The binder covers a mostly hydrophobic patch on the beta strands of the large ribosomal subunit protein bL21 from an Anaerolineales bacterium, a surface bordered by loops and polar side chains. The structures and binding effects described here all come from computation, and none is an experimental finding.

Target sequence: MKFAIVESGGKQYRAVEGTTIDVDRLAHEVGKKFDFERVLLVADGDTVSVGTPTVSVKVSATVVDHIKGPKVLSFKYRPKKRIRVRGGNRAHYTRLKIESIG

Starting binder: SRERDEALNRMFKAVILFFAGMPDDMPLSLKFLKRMLELLKQAYRFHKAYLKRLRARGDREGAREAKENIRKAKALVKRAKRRIREVKAQ

The two are predicted to dock like this:
């Protein structure tokens, strides 16, 4: 079982072969296959390899879709006041399938 | 140097993220748990020292993040130590 920590858009994500992750929106077209520029950690069985700065292991992914997250509703709750819900922001994501680690 | 600090921060954040995402009941070997403890102790020590440097630079946002990572690493160290004791007692 292989895991990796990859960096995208200044954020880190857990990648597991054959699974999907949602990262901040990328400019790649749906169906594009690419390798992550930075891989920070790879775990394979009992072995954990940690980069300083990166691990020289390739992590490949395919763009599955570009999606928006749910609307984020923001308010402060106050006792004895009606709770008011209103529309907010939607984060933009790219859904990736992790094809291979190593 | 600042470049070295930034590289180590990225690396130790990845360590914390990886182990934080593991279920508490995941079966893990003693060898793996010892490696986990080693890495998490290093992450803890790094972020404590890094917090001091960030405060000295006036980097308030970086300092807040380092404090959070200290708390996460400390909790994960405790988890790793507990898991090691459990494996040794089986």

The binder's first helix lays A14, L17 and F18 across a patch that includes the target's F3, I5, L40 and L41, while its M11 and V15 meet target V50. From the second helix, F32 and L39 reach target V48 and V50, respectively. The starting design serves as the current lead until a variant improves on it.

Trial 1 makes the changes A14K and L39A, and predicted binding drops sharply. In the current lead, A14 sits against target I5 and L40, and L39 rests on target V50. The variant has no dependable bound arrangement. Lysine probably brings too much length and charge to a tight hydrophobic site, while alanine may be too short to reach V50.

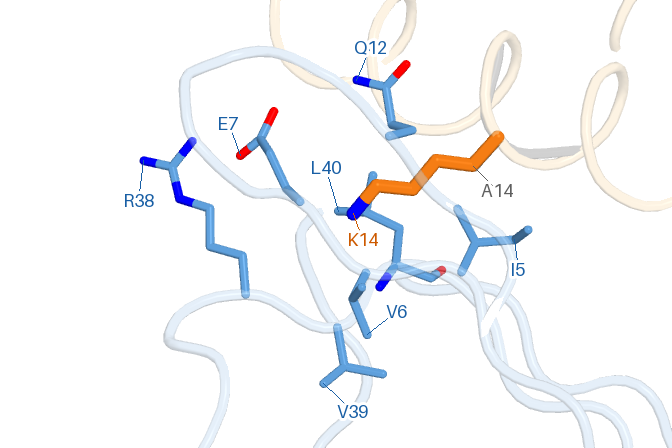
A14K near target I5, Q12 and L40, overlaid on the earlier pose, with the old side chain gray, the new one orange and target residues blue. The close-ups each come from a single predicted structure, whose polar contacts are dashed; the text goes by what most predictions agree on, which may be fewer bonds.

In trial 2, the R35G and L39Q variant's affinity is estimated to be far below that of the current lead. Binder R35 only grazes target V48, but glycine tends to weaken helices, and glutamine puts a polar group where L39 meets target V50. Either could explain why no convincing complex emerges.

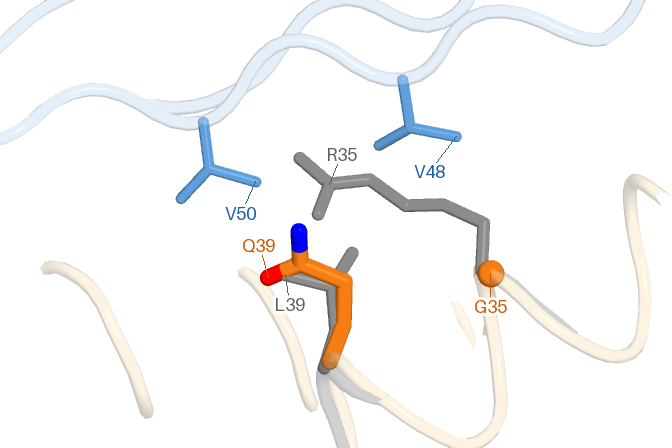
L39Q and R35G, overlaid on the earlier pose, with target V48 and V50.

Trial 3 sets M11S and A14Y against the current lead, and the prediction is much worse, with the binder's placement uncertain. Serine gives up the nonpolar reach that brings M11 to target V50. Tyrosine, like lysine before it, is far larger than alanine, suggesting that there is little room beside target I5 and L40.

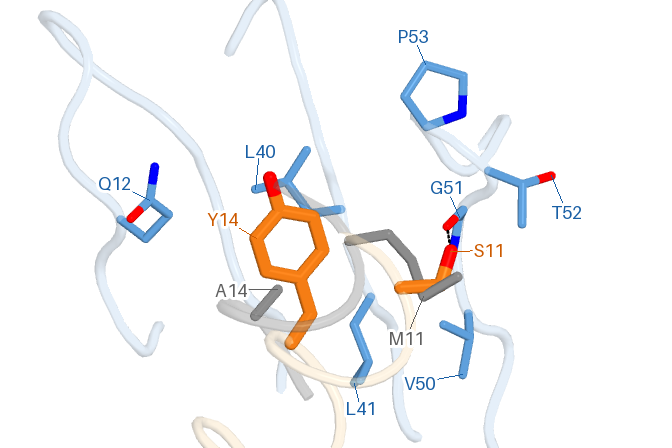
A14Y and M11S with target Q12, L40, L41 and V50.

If the binder is given A7N and I16L, as in trial 4, it is predicted to bind better. Neither original residue has a steady contact with the target. N7 now lies against target P53, while L16 makes no lasting contact, though leucine generally suits a helix better than isoleucine. Binder R10 also gains target L40, and M11 gains target G51, so the first helix may be seated more closely. Both changes enter the current lead.

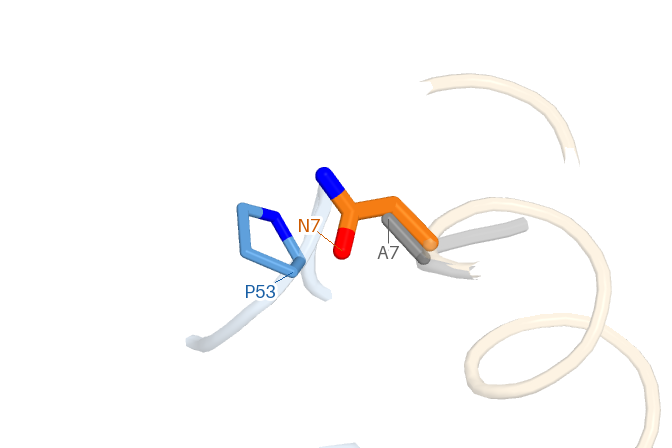
A7N beside target P53.

With K13T and L17K in trial 5, predicted binding falls steeply. K13 merely brushes target Q12, whereas L17 nestles against target I5, Q12 and Y13. The variant cannot be placed reliably. A charge in that leucine's place is the more obvious suspect, although threonine could also weaken the helix.

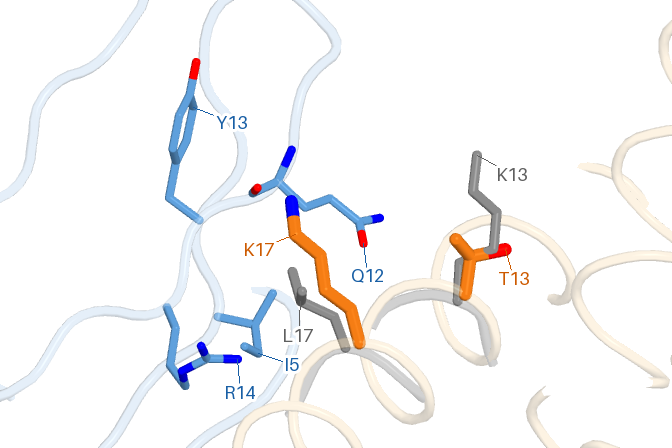
L17K and K13T, overlaid on the earlier pose, with target I5, Q12, Y13 and R14.

Trial 6 combines N7Y and V15W, for an estimated affinity much lower than the current lead's. Large aromatic rings replace the compact side chains that touch target P53 and V50. They may hold the first helix away from the surface, which would account for the lack of a well-defined pose.

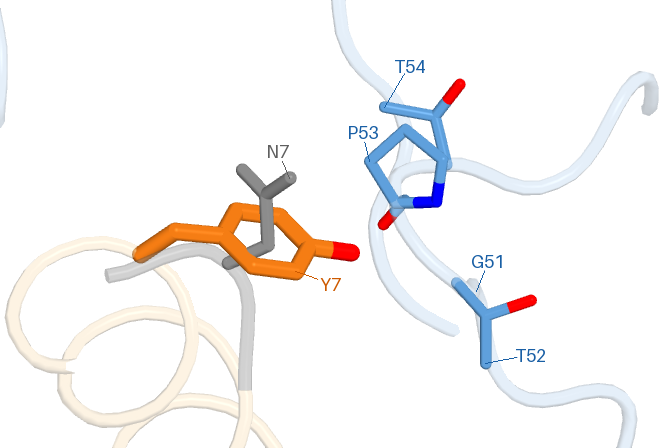
N7Y near target G51, T52, P53 and T54.

Trial 7 compares L40N and K41E with the current lead, and the predicted result is better. These binder positions, on the second helix, have no steady target contact before or after. Nearby, however, binder R35 now leans on target V48 and forms a hydrogen bond to its backbone. The effect appears indirect, perhaps a small shift of the helix, and cannot be assigned to either change alone. Both are carried forward.

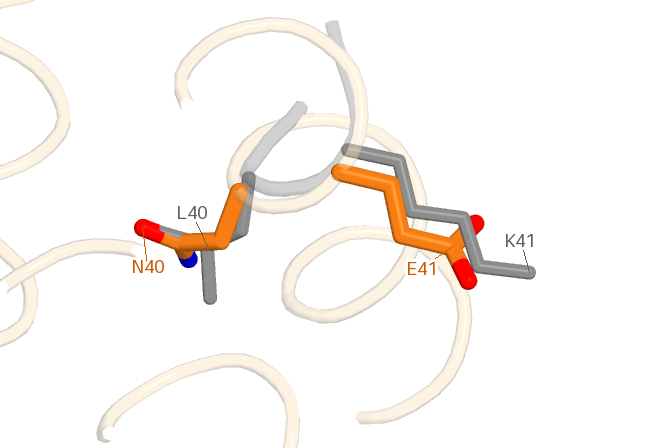
L40N and K41E, with no target residue close enough to be drawn.

Given V15L and L17M in trial 8, the binder is expected to bind far worse. V15 touches target V50, while L17 lies against target I5, Q12 and Y13 and makes a backbone hydrogen bond with target R14. Both replacements are hydrophobic, yet no trustworthy pose remains. Shape may matter as much as chemistry, since leucine is larger than valine and methionine lacks leucine's branch.

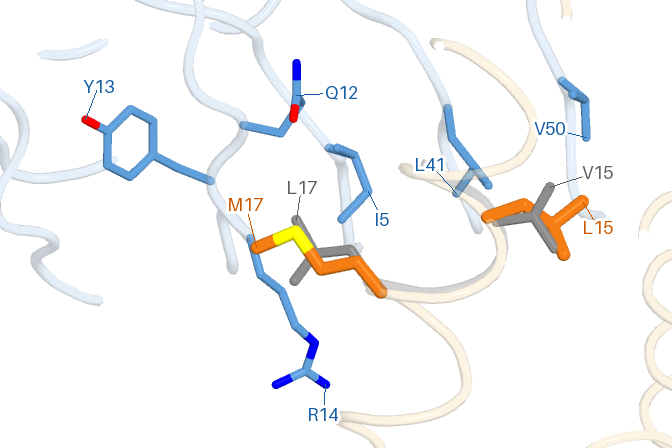
L17M and V15L with target I5, Q12, Y13, R14, L41 and V50.

Trial 9 introduces N7I and G21M, and modelled binding drops a long way. I7 keeps the contact with target P53 and adds T52, while M21 presses on target R14, which glycine hardly reaches. These added contacts do not explain the loss. One possibility is that position 21, at the end of the first helix, needs glycine's backbone freedom.

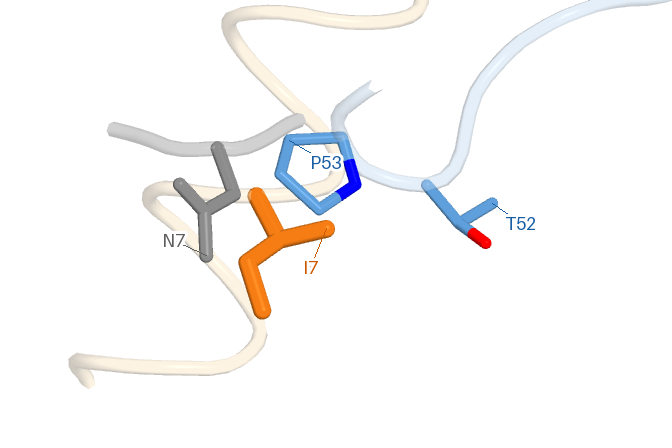
N7I beside target T52 and P53.

The L17I and F18I variant of trial 10 has a computed affinity far below that of the current lead. L17 covers target I5, Q12 and Y13, and F18 spans target F3, I5, L41 and A43. With two isoleucines, the binding mode becomes uncertain. Isoleucine branches next to the backbone, so it may both strain the helix and fill these sites poorly.

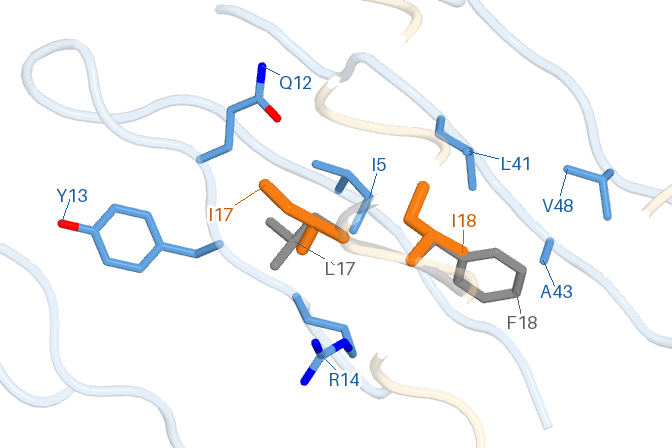
F18I and L17I, overlaid on the earlier pose, with target I5, Q12, Y13, L41, A43 and V48.

In trial 11, R35Y and L39I are judged against the current lead and predicted to be much worse. Y35 still touches target V48 but loses arginine's hydrogen bond to the backbone. I39 has no steady contact, where leucine reaches both V48 and V50. Binder R10 gains a contact with target E7, apparently too little to offset the looser second helix.

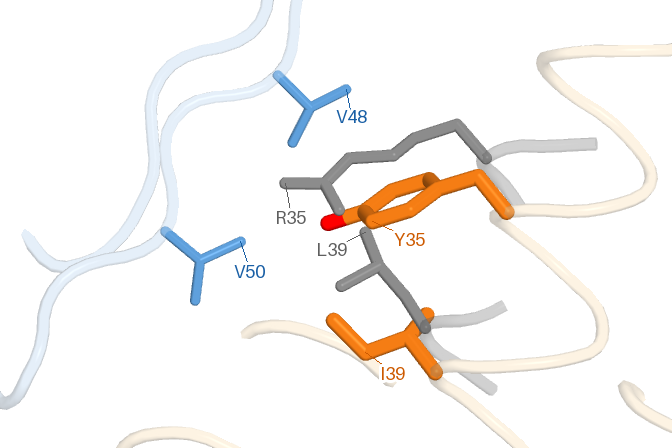
R35Y and L39I with target V48 and V50.

If the binder receives K13Q and F32W, as in trial 12, it is expected to bind much more weakly. Position 13 only skims target Q12 with either side chain. W32 retains phenylalanine's contacts with target D46 and V48 and adds a hydrogen bond to the backbone of target G45. Binder R35, however, loses its hold on V48 entirely. The larger ring may gain its bond by displacing the helix.

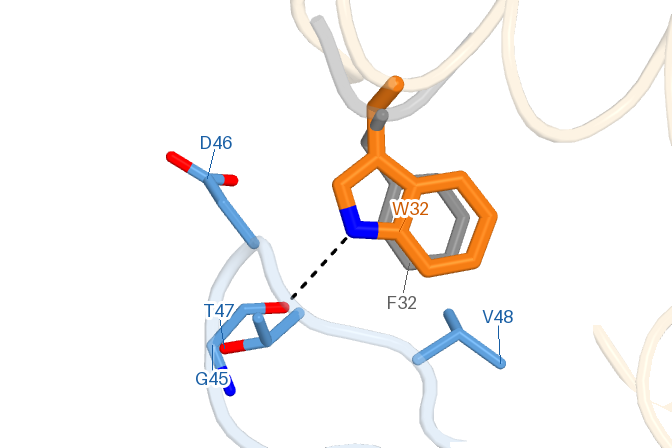
F32W with target G45, D46, T47 and V48.

Trial 13 tries V15Y and F32Q, and computed binding declines sharply. Tyrosine is another enlargement of the valine beside target V50, and glutamine removes the ring that lies over target D46 and V48. Crowding on one helix and lost hydrophobic cover on the other could each explain why the binder finds no clear position.

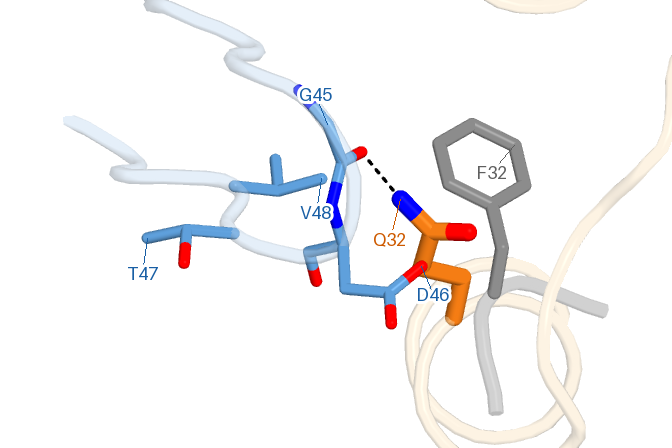
F32Q with target G45, D46, T47 and V48.

For F18L and D25S in trial 14, affinity is estimated to be higher than that of the current lead. L18 reaches the same target residues as phenylalanine, namely F3, I5, L41 and A43, while loop position 25 has no steady contact in either form. Binder A14 and V15 gain target L41, and binder M22 gains target F3. In exchange, N7 leaves target P53, V15 leaves target V50, and R35 loses its hydrogen bond to V48.

A smaller side chain that still suits a helix may let the binder settle toward F3 and L41, though a contribution from D25S cannot be excluded. Both changes join the current lead.

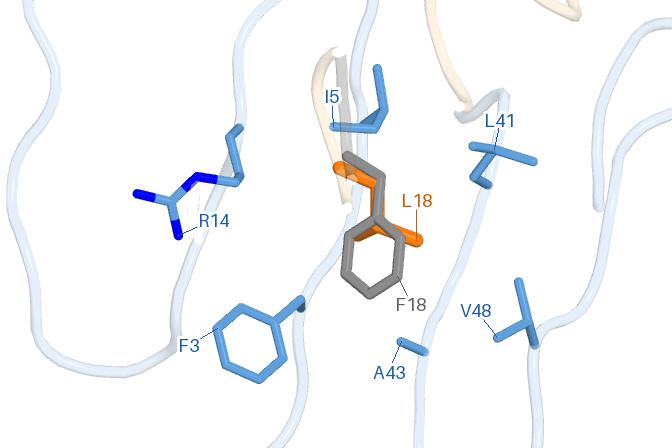
F18L with target F3, I5, L41, A43 and V48.

Trial 15 weighs R2I and E3Q against the current lead, and the predictions are about equal. Both positions lie at the start of the first helix and make no lasting target contact before or after, which probably explains their tolerance. The changes are not kept.

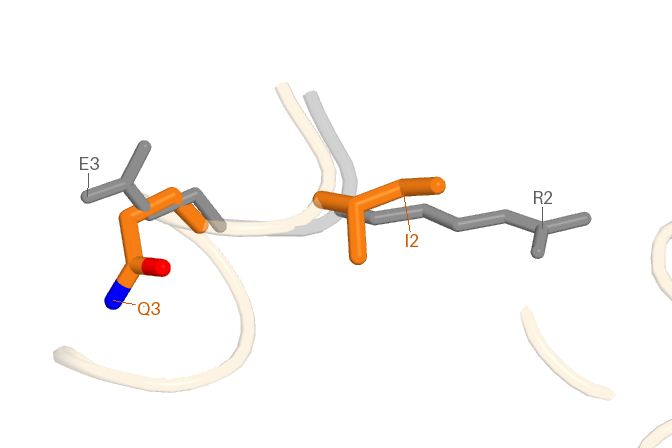
R2I and E3Q, with no target residue near enough to be drawn.

With R10L and G21K in trial 16, the binder is predicted to bind far worse. In the current lead, R10 forms a salt bridge with target E7 and a backbone hydrogen bond with target Q12, despite the like charge of target R38 nearby. Leucine retains only its contact with target L40. K21 reaches target R14, bringing positive charges together, while binder A14 loses its backbone hydrogen bond with Q12 and F32 loses target A43. Both the missing salt bridge and the replaced glycine plausibly contribute.

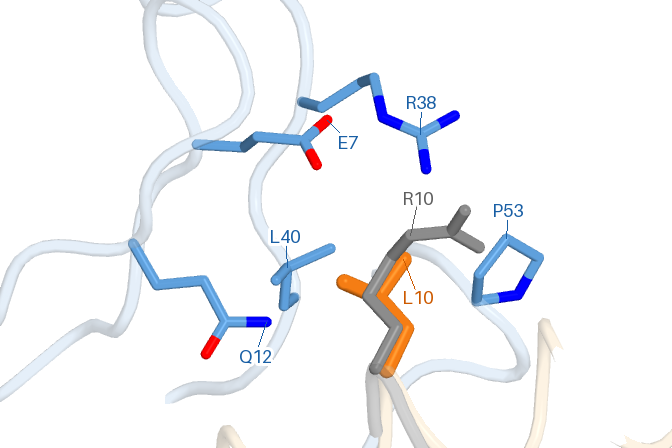
R10L with target E7, Q12, R38 and L40.

Trial 17 pairs L17E with R35Y, and predicted binding plunges. L17 covers target I5, Q12 and Y13 and R35 rests on target V48, but the variant has no reliable pose. Glutamate would put a charge against hydrophobic I5, as lysine would, suggesting that neither sign suits this site. Tyrosine's share of the loss is unresolved.

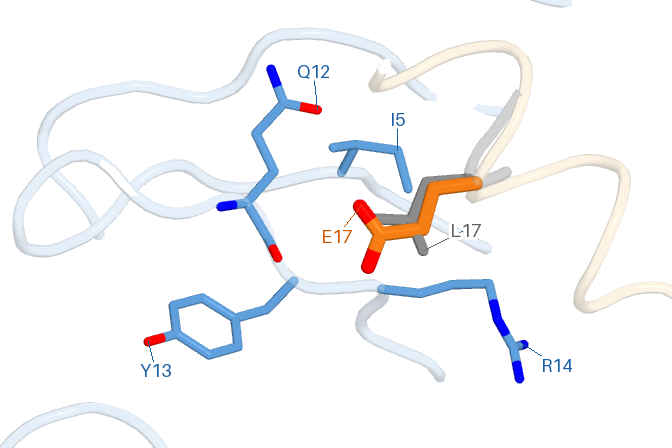
L17E, overlaid on the earlier pose, with target I5, Q12, Y13 and R14.

In trial 18, the L17M and G21R variant's affinity is estimated to be far lower than the current lead's, and its placement is uncertain. Methionine again alters the shape presented to target I5, Q12 and Y13, while arginine adds bulk and a like charge beside target R14. Both positions also feature in earlier losses, so neither can be singled out.

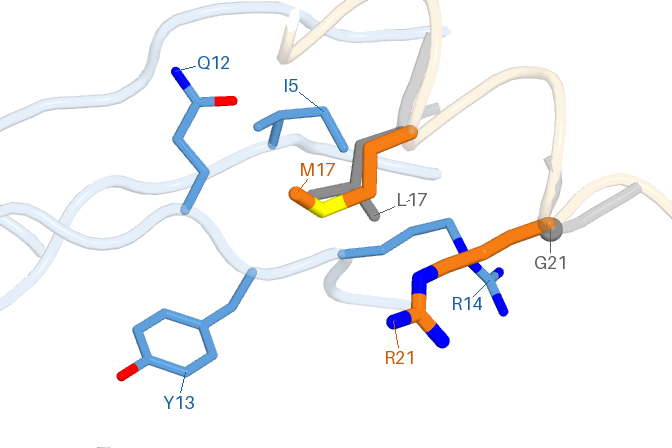
L17M and G21R, overlaid on the earlier pose, with target I5, Q12, Y13 and R14.

The best design is the one from trial 14, carrying A7N, I16L, F18L, D25S, L40N and K41E. It is predicted to bind far better than the starting design, and its interface is modelled with confidence.

Final binder: SRERDENLNRMFKAVLLLFAGMPDSMPLSLKFLKRMLELNEQAYRFHKAYLKRLRARGDREGAREAKENIRKAKALVKRAKRRIREVKAQ

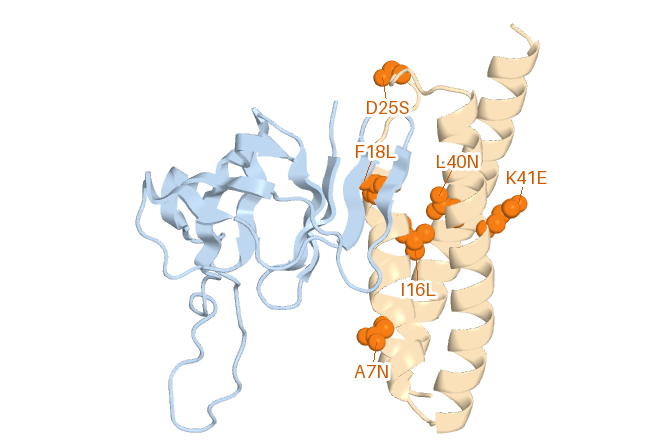
The final complex, with the target pale blue, the binder pale orange and the side chains that differ from the start as orange spheres.

Against this target, the predictions favor a closely fitted hydrophobic face on the first helix. That means a small A14 against target I5, L40 and L41, a compact V15 by L41, leucine at 17 against I5, Q12 and Y13, and leucine at 18 over F3, I5, L41 and A43. Binder M11 extends this face to target V50, and M22 and M26 cover target F3. On the second helix, they favor phenylalanine at 32, arginine at 35 and leucine at 39, along target V48 and V50. Polar partners belong at the rim, with binder R10 facing target E7 and binder S29 bonding to target D46.

The predictions argue against bulk at binder positions 14 and 15, charge or altered shape at 17, long side chains in place of G21, and shorter, polar or differently branched residues at 39. Because every change comes paired with another, these preferences are inferences from recurring patterns. Together they favor side chains that let both helices sit closely over those that merely add a contact.